# Nanobody design against a mannitol/fructose-specific PTS enzyme IIB

The target is the B component of a bacterial mannitol/fructose-specific PTS enzyme II.

Target sequence: MDKKRIKILAVCGMGLGSSLVLKMTIEKALKELGLEGDVQTADIVTAKGAGLDVDVIITSKELAEQLGEVKVPIVTVKNYVNVKEFVEGLKRVLNL

Starting nanobody, numbered sequentially like the target: EVKLVESGGGLVQPGGSLRLSCAASGSGAGLFIMGWYRQTPGKQRDLVADIFSVGRTNYGDSVKGRFTISRDNTKNTVYLQMNSLKPEDTAVYYCYGLRSKDNEYWGQGTQVTVSS

Co-folded model of the target and the binder:
Amino acid sequence: MDKKRIKILAVCGMGLGSSLVLKMTIEKALKELGLEGDVQTADIVTAKGAGLDVDVIITSKELAEQLGEVKVPIVTVKNYVNVKEFVEGLKRVLNL
Amino acid sequence: EVKLVESGGGLVQPGGSLRLSCAASGSGAGLFIMGWYRQTPGKQRDLVADIFSVGRTNYGDSVKGRFTISRDNTKNTVYLQMNSLKPEDTAVYYCYGLRSKDNEYWGQGTQVTVSS
């Protein structure tokens, strides 16, 4: 079971409350896609400083620019409560 | 519905190599995970290797270092390079695909026989 789980890093800016919203919306998107996964959250400093063992990063366009080049796909989202935006982004990067 | 079509099985001597291929076709042929399982008579199917669309791989312990899985997302095709084959690798190899937890697909299987 856990070998078929997608690992997602949600990169958040200011306000740790927004990390909970981002995580919840990602989990709703995974459920809609019928995928199982683990969602971690990190701020931009932690995300830049760590070799993270994840499959996909989800963040804002602004924070994606700050991350620069990374070895995993990035999904950018504008509205942290819009599940459709997350579903569409995940479909693109997961070849669905 | 997705259809998985395997190719590349056959008979090979111990120490030899084979390359299996499996193409996914049909409506919605993009798959999150593709891979290979194998089965010998009287036993359940065991994971040989799988690969996520993002490239993450998993291998069964008995094949690590000898087998290499890869995929081409533009062709919806998965490959298994099998090197240093041993008689215990003899089995029916099934292509596996996962779109979602409720949408799994299996090929019809291809026989691999490793024998002098």

All structures and binding outcomes here are predictions from modeled interfaces, not measurements.

## Variant 1: G30E, Y96Q and S100N

For this variant, predicted affinity declines sharply. In the starting binder, G30 in CDR1 grazes target N95 and L96, while in CDR3, Y96 rests against target K4 and S100 against target G34. The variant has no reliable pose, so its contacts cannot show which edit is responsible. The starting design remains the template.

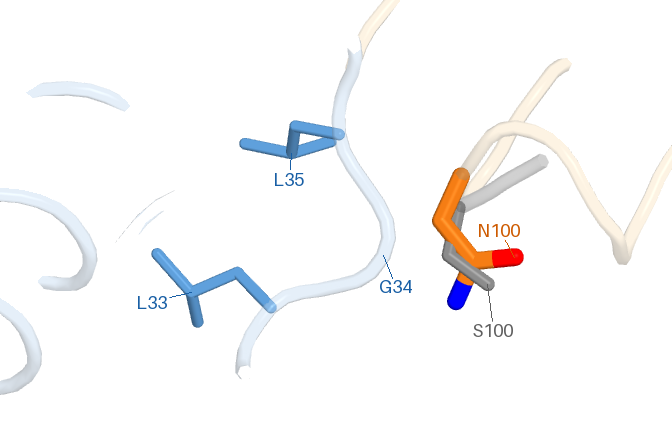
S100N near target L33, G34 and L35, with the old side chain in gray, the new one in orange and target residues in blue. Throughout, dashed lines are the polar contacts of just the one model drawn; the discussion ignores those that don't recur across predictions.

## Variant 2: V54P

Bearing V54P, the binder is predicted to bind more strongly. The CDR2 valine lies against target D55. Proline keeps that contact and adds target P73 and L94, and binder R56 gains packing against target K7. The ring probably suits these nonpolar neighbors and may also stiffen the loop. This variant becomes the template.

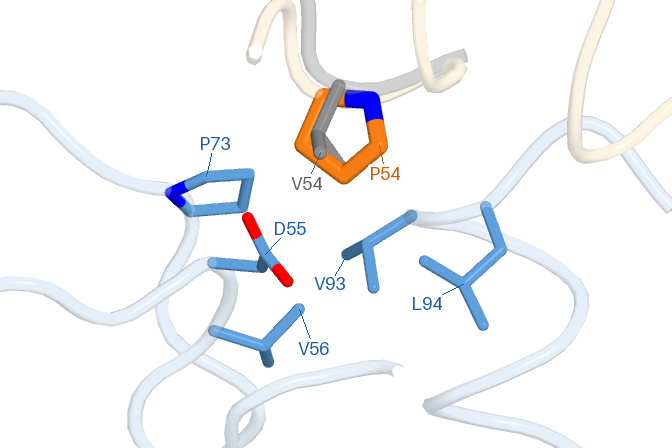
V54P with target D55, V56, P73, V93 and L94.

## Variant 3: S100N

S100N is expected to leave the binder about as potent as the template. Serine and asparagine both sit against target G34, so the amide finds no new partner. This tolerance suggests that G30E, Y96Q or the combination caused the loss in variant 1, although the template has since changed. S100 stays.

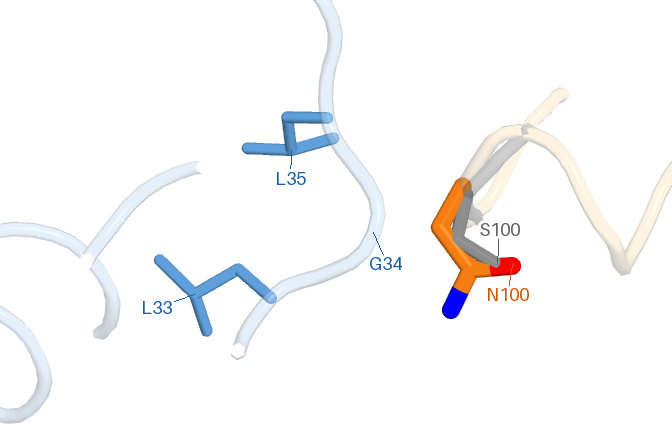
S100N beside target L33, G34 and L35.

## Variant 4: R56D

The R56D change seems to hurt predicted binding badly. In the template, this CDR2 arginine forms a salt bridge with target D55, hydrogen-bonds to the backbone of target R5 and lies against the like-charged target K7. No dependable pose emerges with aspartate, which is much shorter and would plausibly repel D55. The edit is dropped.

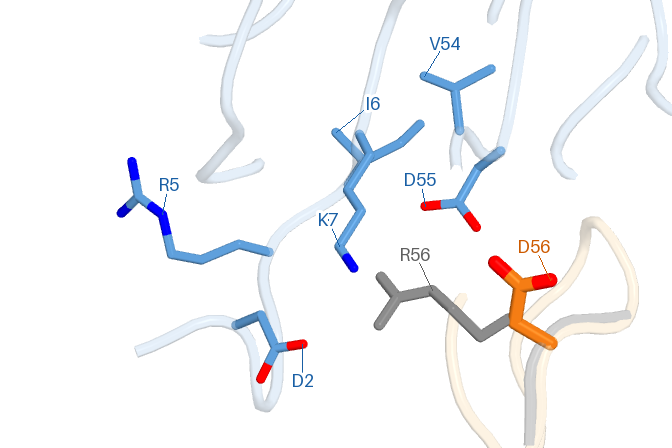
R56D laid onto the template's pose, with target D2, R5, I6, K7 and D55.

## Variant 5: F52V

For the F52V variant, computed affinity falls steeply. The CDR2 phenylalanine packs against target K4, whose long aliphatic stem is a good partner for an aromatic face. The valine variant cannot be placed with confidence, perhaps because the small, branched side chain leaves that surface uncovered. The template keeps F52.

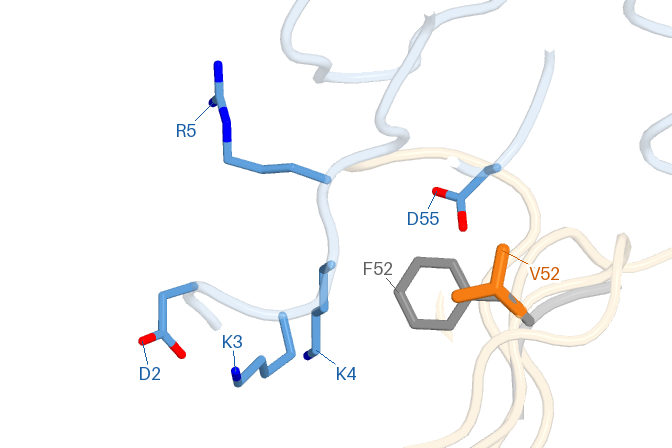
F52V near target D2, K3, K4, R5 and D55.

## Variant 6: F32L

With F32L, the binder is modeled as binding more tightly. The CDR1 phenylalanine touches a hydrophobic patch made of target I6, L35 and L94, whereas leucine reaches only L94. Meanwhile, binder F52 gains contact with target R5 and I6. A smaller residue at 32 may let CDR2 settle closer, outweighing its own lost packing. F32L joins V54P in the template.

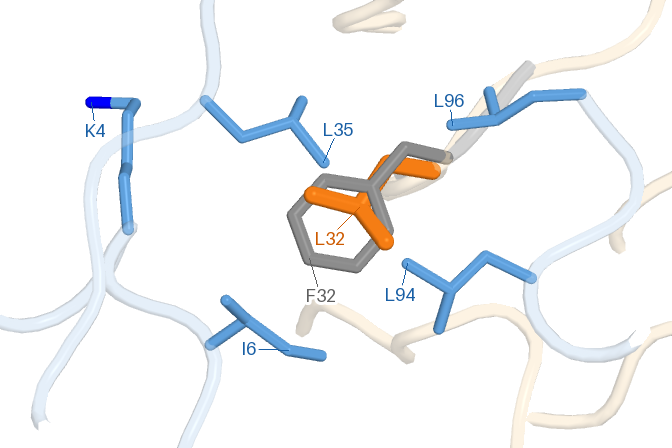
F32L among target K4, I6, L35, L94 and L96.

## Variant 7: R56A

R56A is predicted to make the binder far less potent than the template. Alanine can supply neither the salt bridge to target D55 nor the hydrogen bond to the target R5 backbone, and the model finds no convincing pose. Since alanine is neutral, repulsion is unlikely to be the whole explanation for R56D: the arginine's own interactions appear to matter. R56 is retained.

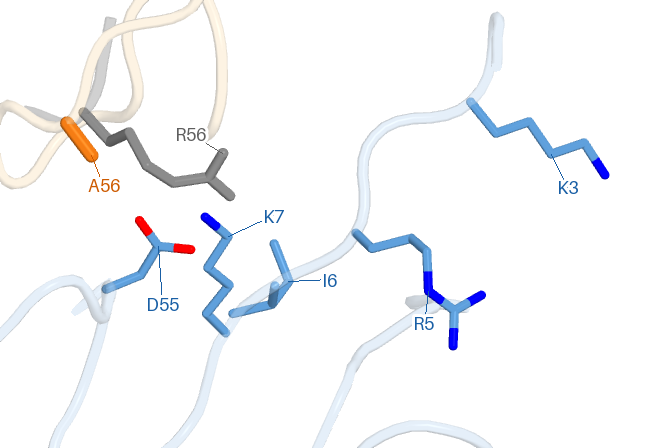
R56A with target K3, R5, I6, K7 and D55.

## Variant 8: R56L, Y96L and S100T

Together, these changes seem to do great harm to predicted binding. They replace the binder's arginine at target D55 and R5, its tyrosine on target K4 and its serine on target G34, and the resulting pose is unreliable. Leucine has none of arginine's polar chemistry, so R56L could be enough to explain the loss, but the edits are not separated. None is kept.

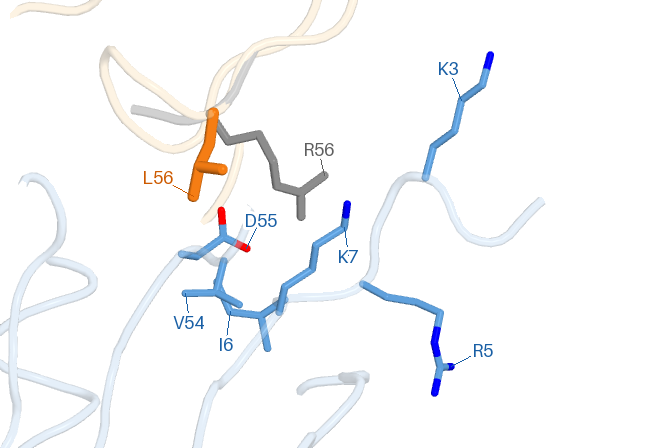
R56L overlaid on the template's pose, near target R5, I6, K7 and D55.

## Variant 9: F52W, S53A and L98Y

For this variant, predicted affinity improves. In CDR2, tryptophan covers target K4, R5 and I6 as phenylalanine does, though it no longer touches K3. A53 stays against target L94 but gives up serine's hydrogen bond to that residue's backbone. In CDR3, L98 only brushes target K4, while tyrosine packs against it.

Elsewhere, binder L31 gains a backbone-to-backbone hydrogen bond with target N95. Binder R56 loses its packing on target K7 and D55 while keeping the salt bridge, and binder K101 loses contact with target E36. Fuller aromatic cover of K4 is a plausible source of the gain, but no single edit can be credited. All three enter the template.

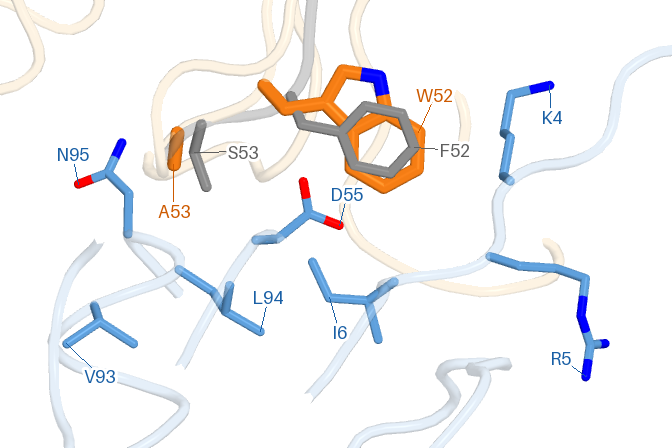
F52W and S53A with target K4, R5, I6, D55, L94 and N95.

## Variant 10: R56S, Y96L and Y98F

Carrying these substitutions, the binder is expected to bind far more weakly. In the template, Y96 now hydrogen-bonds to target K4 as well as packing on it alongside Y98. Leucine cannot make that bond, phenylalanine keeps Y98's ring without its hydroxyl, and serine is probably too short to replace R56 at target D55 and R5. With no trustworthy pose, the loss cannot be apportioned. The template is unchanged.

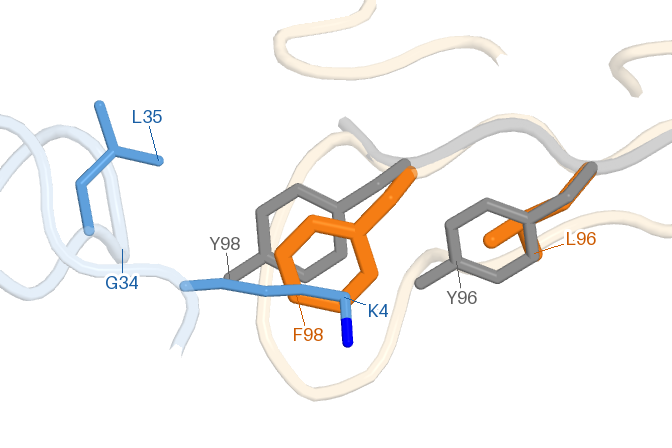
Y98F and Y96L laid onto the template's pose, with target K4, G34 and L35.

## Variant 11: R56Q

R56Q is computed to leave the binder much less potent than the template. Glutamine can donate hydrogen bonds, but it is shorter than arginine and has no charge to pair with target D55. The variant yields no confident placement, which suggests that polarity alone is insufficient here. Arginine stays.

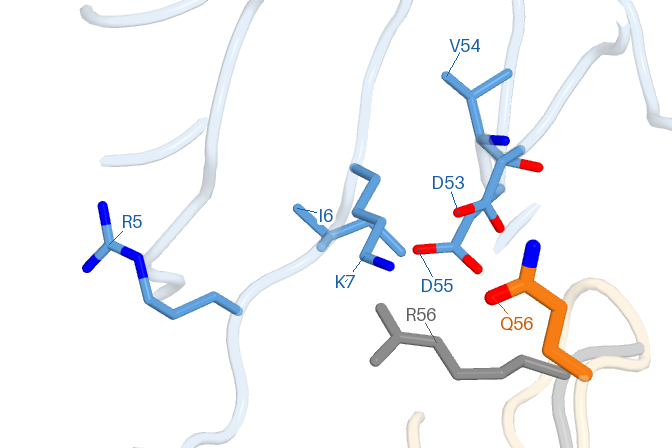
R56Q overlaid on the template's pose, near target R5, I6, K7, D53 and D55.

## Variant 12: I33V, Y96H and Y98W

This set of changes seems to hurt predicted binding. All three binder positions surround target K4. In CDR1, V33 keeps isoleucine's contact with it, and W98 keeps tyrosine's while also reaching target L35. Binder R56 regains packing on target K7. H96, however, has no stable target contact, so Y96's hydrogen bond and packing both disappear. That is the likeliest cause, though it is not isolated, and the edits are set aside.

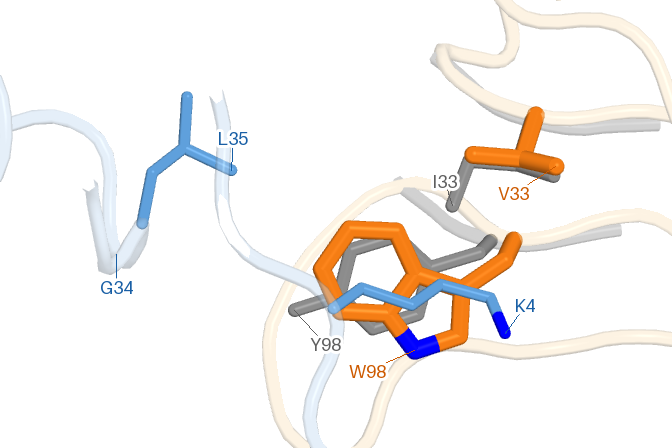
Y98W and I33V around target K4, G34 and L35.

## Variant 13: R99N

For the R99N variant, modeled affinity declines. The CDR3 arginine only skims target L35 and L96, and asparagine skims L96 alone. Binder S100 trades its contact with target G34 for packing on L35 and a hydrogen bond to the L33 backbone, and the backbone of binder L31 gains a hydrogen bond to target N95. These contacts do not readily explain the decline. R99 remains in the template.

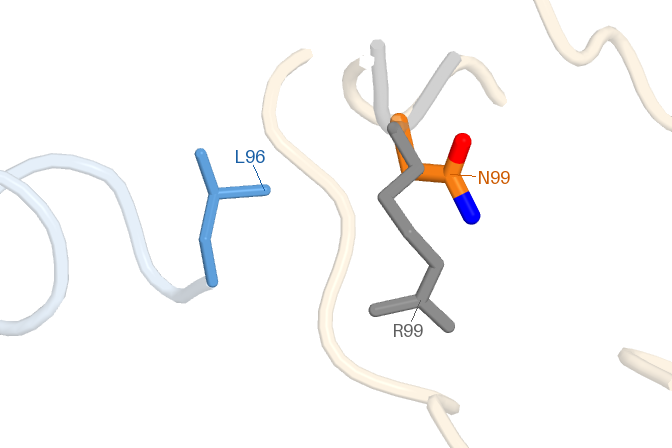
R99N beside target L96.

## Variant 14: R56Y

Bearing R56Y, the binder is predicted to bind much less strongly. Tyrosine offers length and a hydroxyl, but its rigid, neutral ring cannot reproduce the salt bridge with target D55 and may be poorly shaped to reach the target R5 backbone. No credible pose results, and the edit is not adopted.

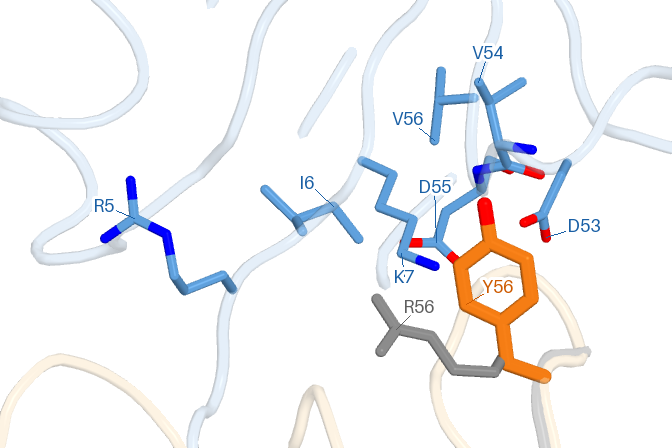
R56Y laid onto the template's pose, with target R5, I6, K7, D53, D55 and V56.

## Variant 15: I33W, Y96A and R99W

These edits are expected to render the binder far less potent than the template. Around target K4, tryptophan may crowd the space that I33 fills, and alanine removes Y96's ring and hydrogen bond. Another tryptophan replaces R99 at the rim, near target L35 and L96. The pose is too uncertain to distinguish these effects, and the template stands.

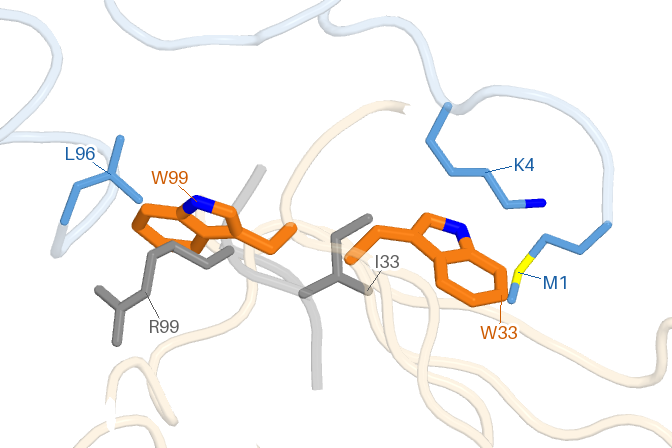
I33W and R99W near target M1, K4 and L96.

## Variant 16: R56K

The R56K change seems to hurt predicted binding severely. Lysine preserves the salt bridge with target D55 and no longer sits close to the like-charged target K7. However, the hydrogen bond to the target R5 backbone is gone, and binder P54 loses its packing on D55. Charge alone thus appears insufficient: arginine's longer reach and broad guanidinium group probably let it hold D55 and R5 at once. R56 is kept.

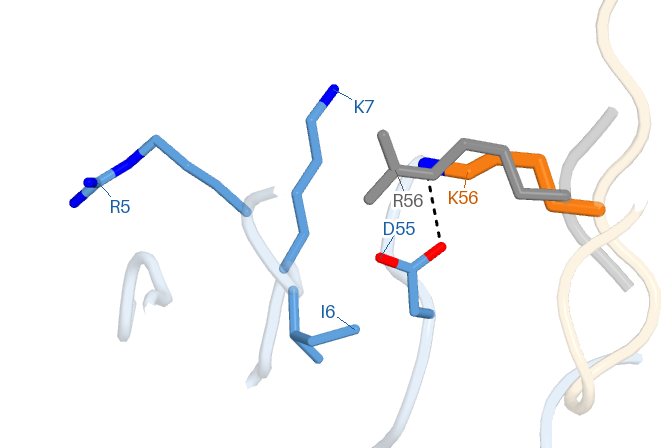
R56K with target R5, I6, K7 and D55.

## The best design and what the target wants

The best design is variant 9, which carries F32L, F52W, S53A, V54P and L98Y. It has a confidently modeled interface and is predicted to bind far better than the starting nanobody.

Its sequence: EVKLVESGGGLVQPGGSLRLSCAASGSGAGLLIMGWYRQTPGKQRDLVADIWAPGRTNYGDSVKGRFTISRDNTKNTVYLQMNSLKPEDTAVYYCYGYRSKDNEYWGQGTQVTVSS

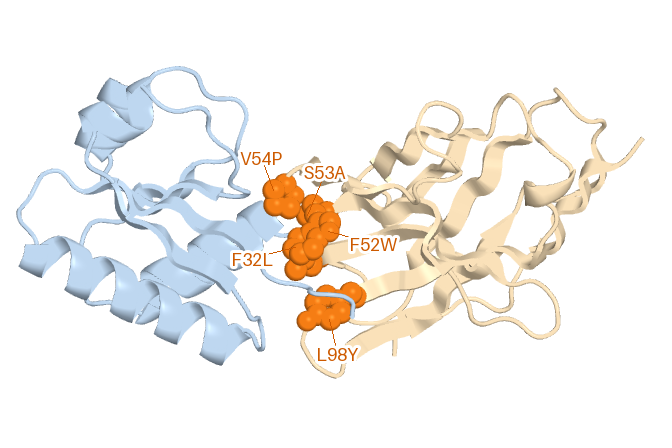
The whole final complex, with the target in pale blue, the binder in pale orange and side chains that differ from the start as orange spheres.

Most clearly, the predictions favor arginine at binder position 56, linking target D55 to the R5 backbone despite the nearby K7. Acidic, small, neutral polar and aromatic replacements all fare far worse, and so does lysine.

They also favor enclosing target K4. Binder I33, W52, Y96 and Y98 pack around it, with a hydrogen bond from Y96 and a salt bridge from E104. Position 52 appears to need a large aromatic side chain, so avoid shrinking it to valine. Y96 is best preserved too: every variant that replaces it fares worse, though always alongside other edits.

Around target L94, the predictions favor modestly sized nonpolar residues. Leucine beats phenylalanine at binder position 32, proline beats valine at 54, and alanine is compatible at 53.

At the edges, binder L31 and the framework residue N76 hydrogen-bond to target N95, and the backbone of binder K101 bonds to target G34. Position 100 tolerates serine or asparagine, whereas R99N is unfavorable despite the arginine's light contact. Extra contacts at the rim do not by themselves promise better predicted binding, so the safer course is to protect the interactions with target K4, R5 and D55 first.